The binder covers a mostly helical surface on a DUF4145 domain-containing protein from Flavobacterium, where aromatic and aliphatic side chains lie among polar ones. All structures and changes in binding described here are computationally predicted, not measured.

Target sequence: MSDDNSEKLDFLFEWAVWGHLNSKKDIESILLKGHLMLETALDTVLSRNNILKTENDSFYRKLTLLEKNIVTKNPERDFIIDSLRKINLVRNKLAHEILYKELDIDIENWSKDILENLKGEKFANFTKRTKIVHSFSILSFNLLRMKTTS

Starting binder, a 94-residue minibinder: QLFRFNFDDFEKYLSSSPDDASFNAGSDLSVEEKLEKLDSILDSAEKLFDKIPDSDDDDDDEDAYPKLFAQGMKTYGISDKSFIEIILFALRNQ

Predicted complex (target, then binder):
Amino acid sequence: MSDDNSEKLDFLFEWAVWGHLNSKKDIESILLKGHLMLETALDTVLSRNNILKTENDSFYRKLTLLEKNIVTKNPERDFIIDSLRKINLVRNKLAHEILYKELDIDIENWSKDILENLKGEKFANFTKRTKIVHSFSILSFNLLRMKTTS
Amino acid sequence: QLFRFNFDDFEKYLSSSPDDASFNAGSDLSVEEKLEKLDSILDSAEKLFDKIPDSDDDDDDEDAYPKLFAQGMKTYGISDKSFIEIILFALRNQ
């Protein structure tokens, strides 16, 4: 598939992530569904880079496979992978802890970092909820654009 | 352009889904027509997004990005569910 056509599909996915998450009222629903949308992007980028995964691999295992296959260290790729690790930890804590006291600060720091590092500065002055939704969208697009061999 | 994946495979996928007609229910458009409309929505949104001024004096929390995209989808009668299903199918069948 030509990179230009794949880029348009990746932009459409970015819009789909935004549209799906923006319809939700509570932060926990946004986090749970946003994580699922990121896992879809992760599955896609693994497939595009011919990285084989075992059926039912965890998000953590898929991310480890992606990182293992990166040929050249790149600060942007490292940041994307680190951001995915952080939101996976947030989702896991949300699923396993009745009282996740650090949730608000963890997701606020996560979203701020994404908007500052992945060209989302135009969203910096929006509400916390809106910044989180755009952070999922922007991160999913940048993940889909990742190439492991260059 | 955007939709160079095999439409026959996508239609087979929809037909083989367990009695879930949500993608096809409530819409008169074929799969190909929906994909063409999504491409048109993207083109419109990209043009409008590039024209949105980078301004600090608009402190309304409703950003223009969601409104422009939602207007495009509403114009073509594309539900959020249909949009997500089309994009998920496209990503899986590249």

The binder meets the target mainly through helices 2, 3 and 4. Each mutant is built from and compared with the parent, the best design so far. Residues belong to the binder unless assigned to the target.

The first mutant, L2V with K67E, is neither favored nor disfavored by the calculation, and the parent stays. Neither L2, in a loop, nor K67, in helix 3, touches the target steadily. The mutant has no reliable pose, so its contacts cannot be interpreted.

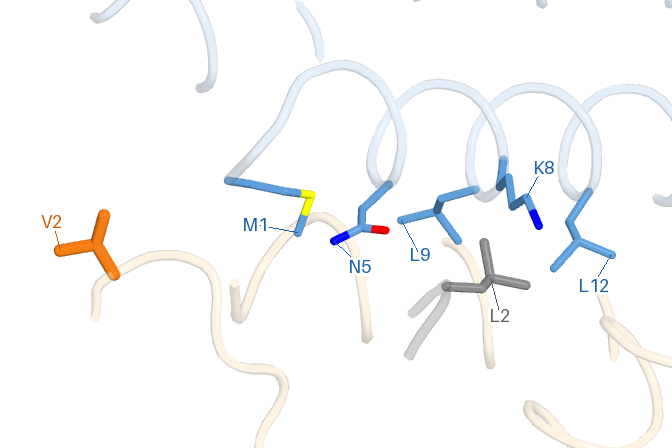
L2V laid onto the parent's pose near target M1, N5, K8, L9 and L12, with the old side chain gray, the new one orange and target residues blue. Throughout, dashed lines are the polar contacts of just the one model drawn; the discussion ignores those that don't recur across predictions.

The calculation favors E62Y, in helix 3, and this mutant becomes the parent. The glutamate has no steady partner, whereas the tyrosine packs against target W18, F126 and T130 and hydrogen-bonds to target W18 and H134. A ring with a polar tip appears to suit this aromatic patch, which also offers hydrogen-bonding groups. The pose shifts, and loop residue D56 gains hydrogen bonds to target T127.

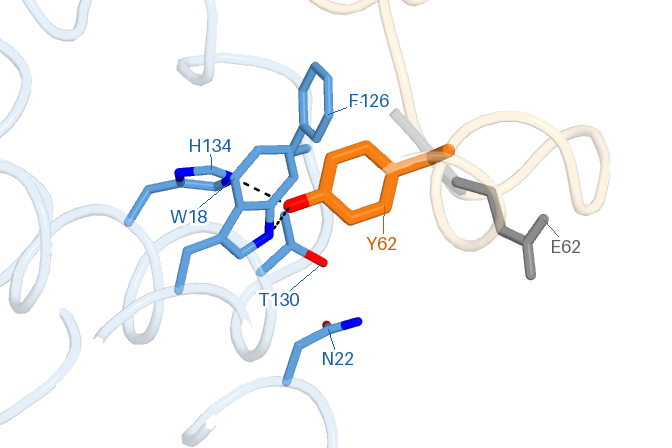
E62Y with target W18, N22, F126, T130 and H134.

L88V with L91V is strongly disfavored and is discarded. In the parent's helix 4, L88 rests on target T40, and L91 on target L9, F13 and T44. The mutant cannot be placed with confidence. Valine is shorter and less suited to helices than leucine, so lost reach or a weakened helix could be responsible.

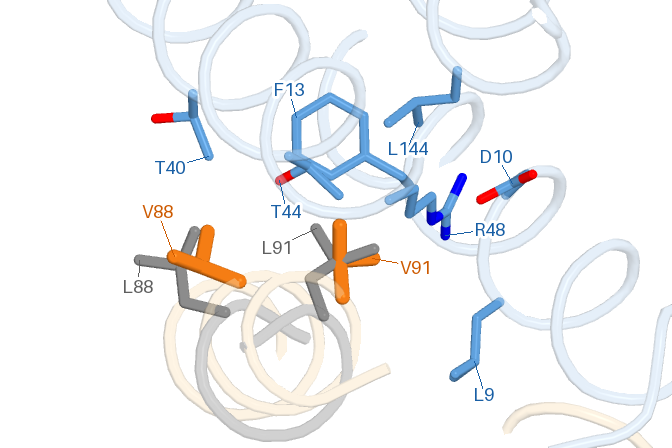
L88V and L91V with target L9, F13, T40 and T44.

F69Y with I84L is disfavored by the calculation, leaving the parent in place. In helix 3, Y69 keeps the phenylalanine's contact with target W15 and adds target W18 and G19. In helix 4, position 84 trades target H20 for target M37. Elsewhere, D56 loses contacts with target T127. That loss may matter, but the two replacements cannot be judged separately.

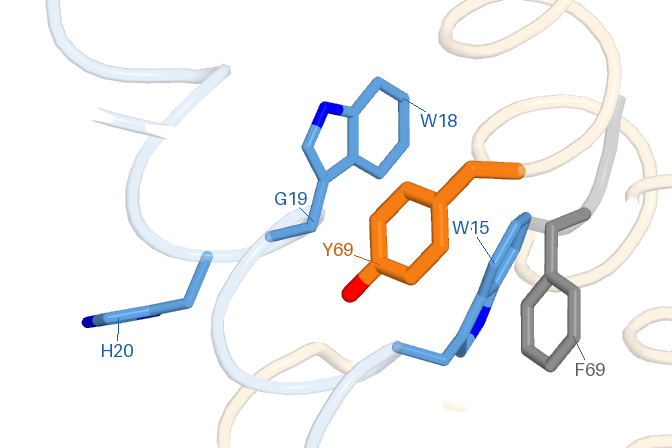
F69Y with target W15, W18, G19 and H20.

The calculation strongly disfavors I87A with L91A, and the pair is dropped. In the parent, these helix 4 residues together cover target L9, L12, F13 and T44. With alanines, no dependable pose emerges. Methyl groups probably cannot fill this hydrophobic stretch of the interface.

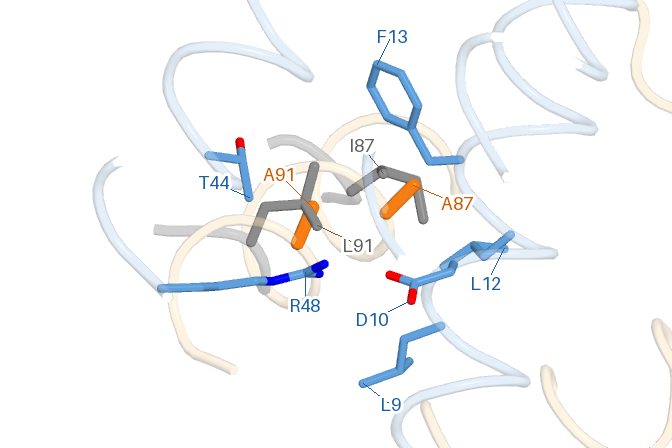
I87A and L91A with target L9, L12, F13 and T44.

F49L with I84Q is also heavily disfavored, so the parent is kept. F49, in helix 2, lies against target K122 and F123, and I84 against target H20. The mutant's placement is uncertain. A polar glutamine may sit poorly where isoleucine packs, though this pair does not isolate the cause.

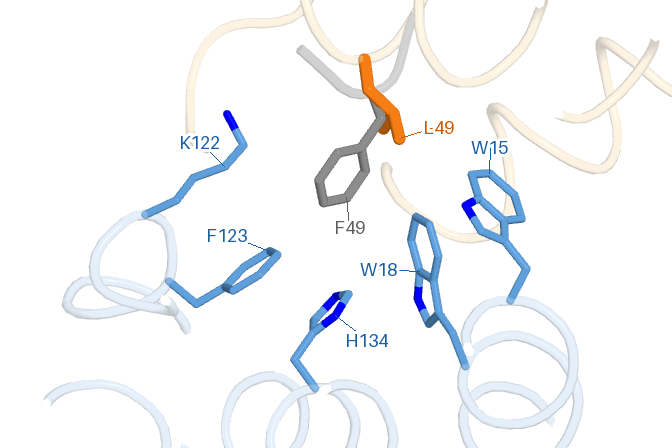
F49L laid onto the parent's pose near target W15, W18, K122 and F123.

D39L with F49K, both in helix 2, is favored by the calculation and carried forward. Position 39 gives up a salt bridge with target K8 and instead packs against target K8 and L12. Lysine's long hydrocarbon stem can serve as a nonpolar surface, which may explain why leucine fits. The pose shifts and K49 has no steady partner, so the ring at 49 is evidently dispensable in this setting.

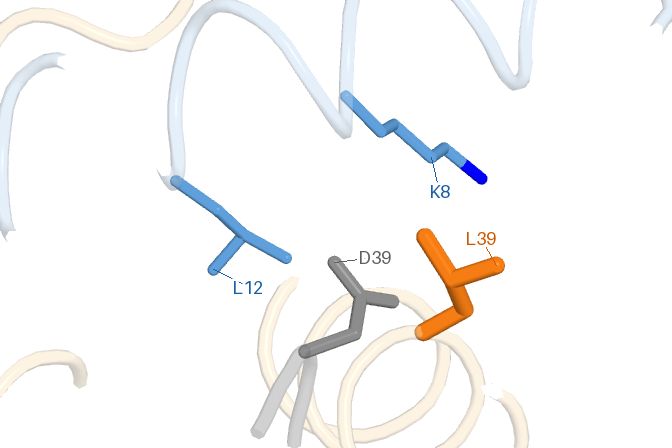
D39L with target K8 and L12.

The calculation favors A45L, P66E and D80K together, giving a new parent. None of the old side chains touches the target steadily. In a shifted pose, L45 in helix 2 packs against target W15. E66 in helix 3 lies on target W18 and hydrogen-bonds to target N22, while K80 in helix 4 hydrogen-bonds to the backbone of target G19. Longer side chains seem to close gaps here, and removing proline may steady helix 3, but the credit is shared.

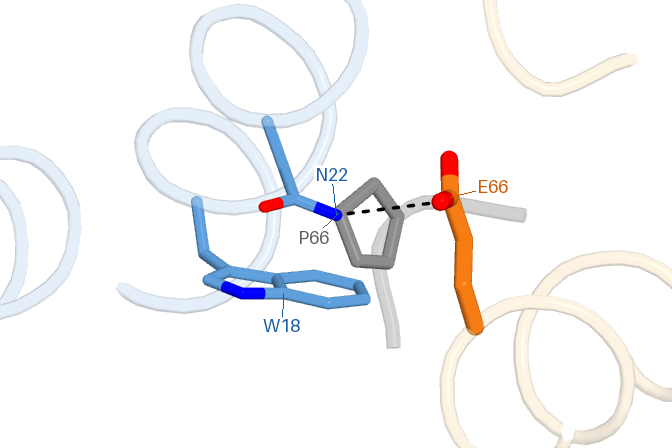
P66E with target W18 and N22, the old binder laid onto the new pose.

E46W with S55T is disfavored by a wide margin and is not kept. E46, in helix 2, hydrogen-bonds to target W15, although it sits near the like charge of target E14. Tryptophan instead packs against target E7 and F11, and L42 loses contact with target K8 and F11. In the loop, S55 rests on target N125 and F126, whereas threonine only grazes the latter. The bulky indole may displace neighboring packing, or the loop may fit less well.

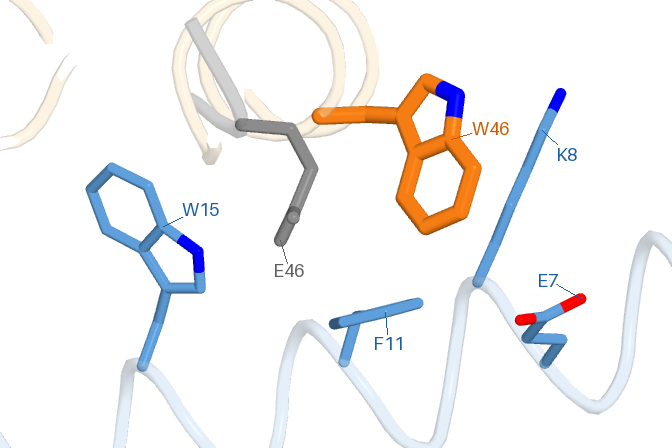
E46W with target E7, K8, F11 and W15.

L42A with A90L is favored, and both replacements enter the parent. In helix 2, alanine gives up leucine's contact with target F11 but still meets target K8 and L12. In helix 4, L90 offers target L9 a larger nonpolar surface than alanine does. L39 now reaches target N5 and L9, and I41 reaches target L12, suggesting that a smaller residue at 42 lets its neighbors settle against the target.

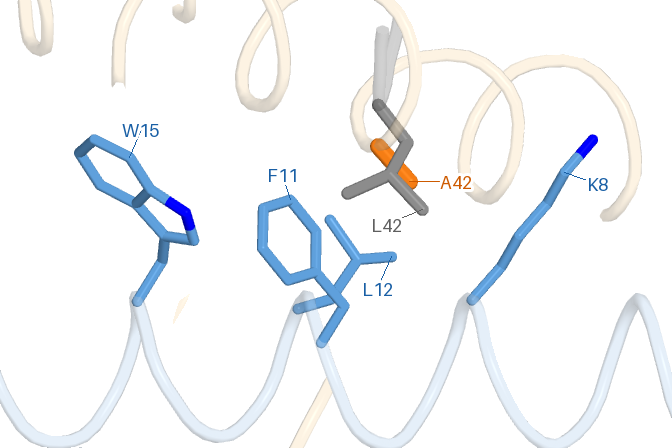
L42A with target K8, F11, L12 and W15.

The triple mutant F69Y, G72T and L88I is favored by the calculation and becomes the parent. Y69 keeps the ring's packing on target W15 and W18, adds target G19, and hydrogen-bonds to the backbone of target W15. Position 72, in helix 3, makes no steady contact before or after, and I88 preserves the contact with target T40. The new hydrogen bond may help. F69Y also appears in an earlier disfavored mutant, so its effect may depend on the accompanying replacements.

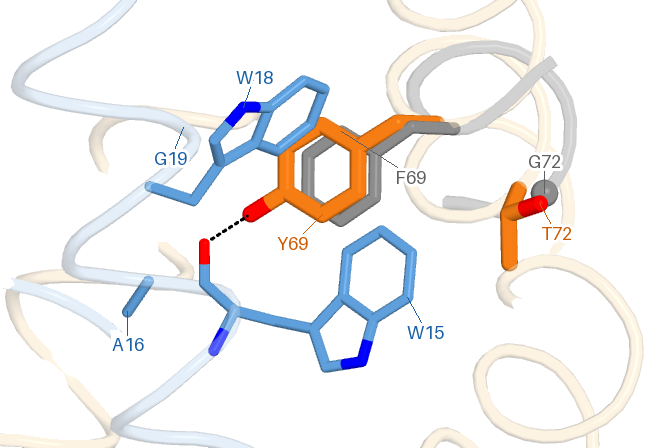
F69Y and G72T with target W15, A16, W18 and G19.

The calculation strongly disfavors D56G, I88A and R92K together, and the parent stands. D56 packs against target F126, T127 and T130 and hydrogen-bonds to both threonines, whereas glycine merely brushes target N125 and F126. In helix 4, the light contact of R92 and the firmer one of I88, both with target T40, disappear. The mutant probably loosens two separate parts of the interface.

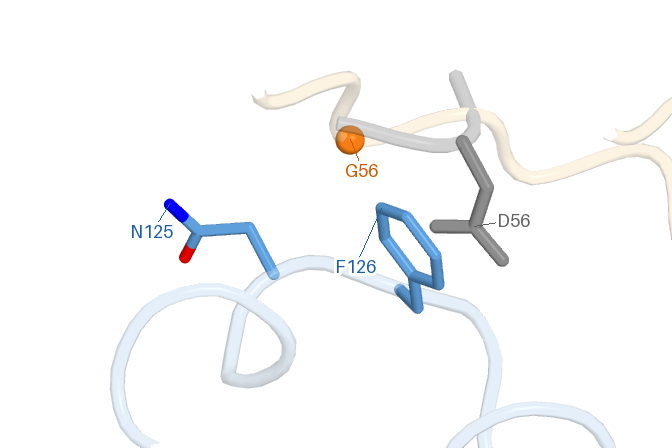
D56G with target N125 and F126, the old binder laid onto the new pose.

E46L with L91D is sharply disfavored and set aside. Position 46 touches target F11 with either side chain. At 91, packing on target L9, F13 and T44 gives way to a salt bridge with target R48, close to the like charge of target D10. Q94 also loses its hydrogen bond to target R48. The salt bridge seems a poor exchange for hydrophobic packing.

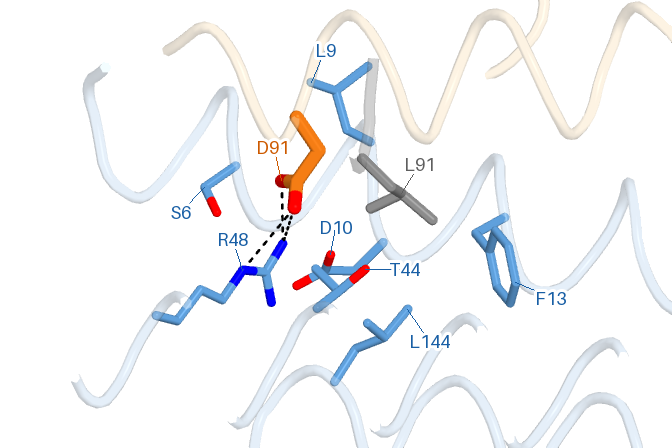
L91D with target L9, D10, F13, T44 and R48.

Y65A alone is disfavored by the calculation, so the tyrosine stays. Alanine at this helix 3 position still touches target W15 and W18, but presumably covers much less of their rings. L48 also loses target W15, and I52 loses target F123 and F126. New hydrogen bonds to target K122 apparently do not compensate.

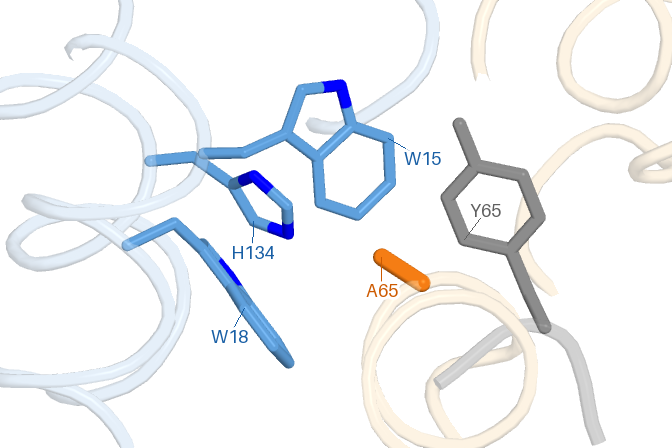
Y65A with target W15, W18 and H134, the old binder laid onto the new pose.

Y62F with F83R is strongly disfavored and is not carried forward. Y62 loses both its packing and its hydrogen bonds to target W18 and H134. F83, in helix 4, covers target L12 and A16, whereas arginine finds no steady partner. The missing hydroxyl, a charge facing a nonpolar patch, or both could be responsible.

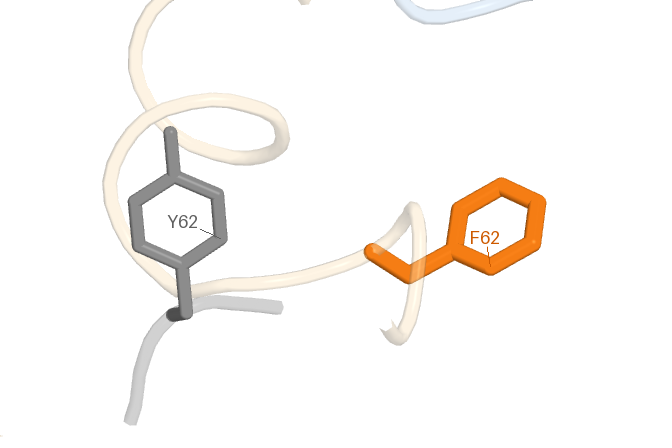
Y62F, with the old binder laid onto the new pose and no target residue close enough to draw.

The calculation favors N24D with L38A, and both are kept. Loop position 24 has no steady contact in either form. In helix 2, L38 only skims target L12, and alanine skims target L9 and L12. L45 gains target F11 while I87 loses target L9, and the contacts offer no clear explanation for the outcome.

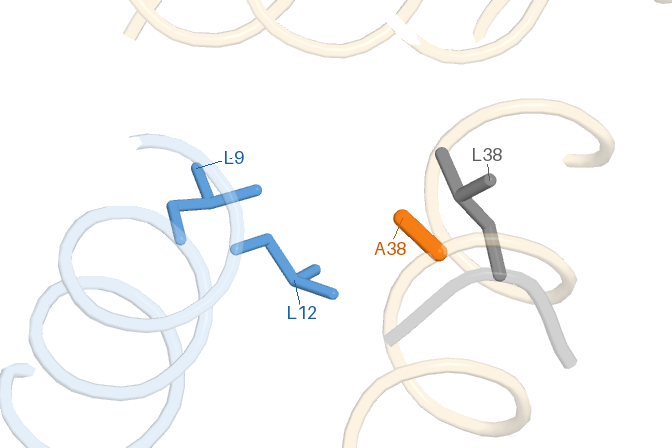
L38A with target L9 and L12.

This mutant is the best design overall. It has a confidently modelled interface and is strongly favored over the starting binder.

Final sequence: QLFRFNFDDFEKYLSSSPDDASFDAGSDLSVEEKLEKALSIADSLEKLKDKIPDSDDDDDDYDAYEKLYAQTMKTYGISKKSFIEIIIFLLRNQ

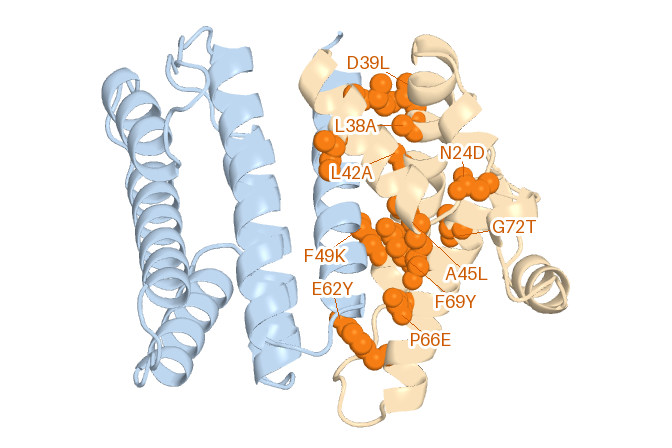
The final complex, with the target pale blue, the binder pale orange and side chains that differ from the start shown as orange spheres.

For this target, the predictions favor large hydrophobic side chains at binder positions 83, 84, 87, 88, 90 and 91, covering target L9, L12, F13, A16, H20, T40 and T44. They favor tyrosines around target W15 and W18, where single replacements support Y62 and Y65, while the evidence for Y69 is mixed. The preferred helix 2 has leucines at 39 and 45, facing target K8, F11 and W15, with alanine at 42, and the loop retains D56 for hydrogen bonds to target T127 and T130. The changes to avoid, judging mostly from combined replacements, are shortening 87, 88 or 91, placing a charge at 83 or 91, putting tryptophan at 46, and removing the ring at 65 or the hydrogen-bonding groups at 56 and 62.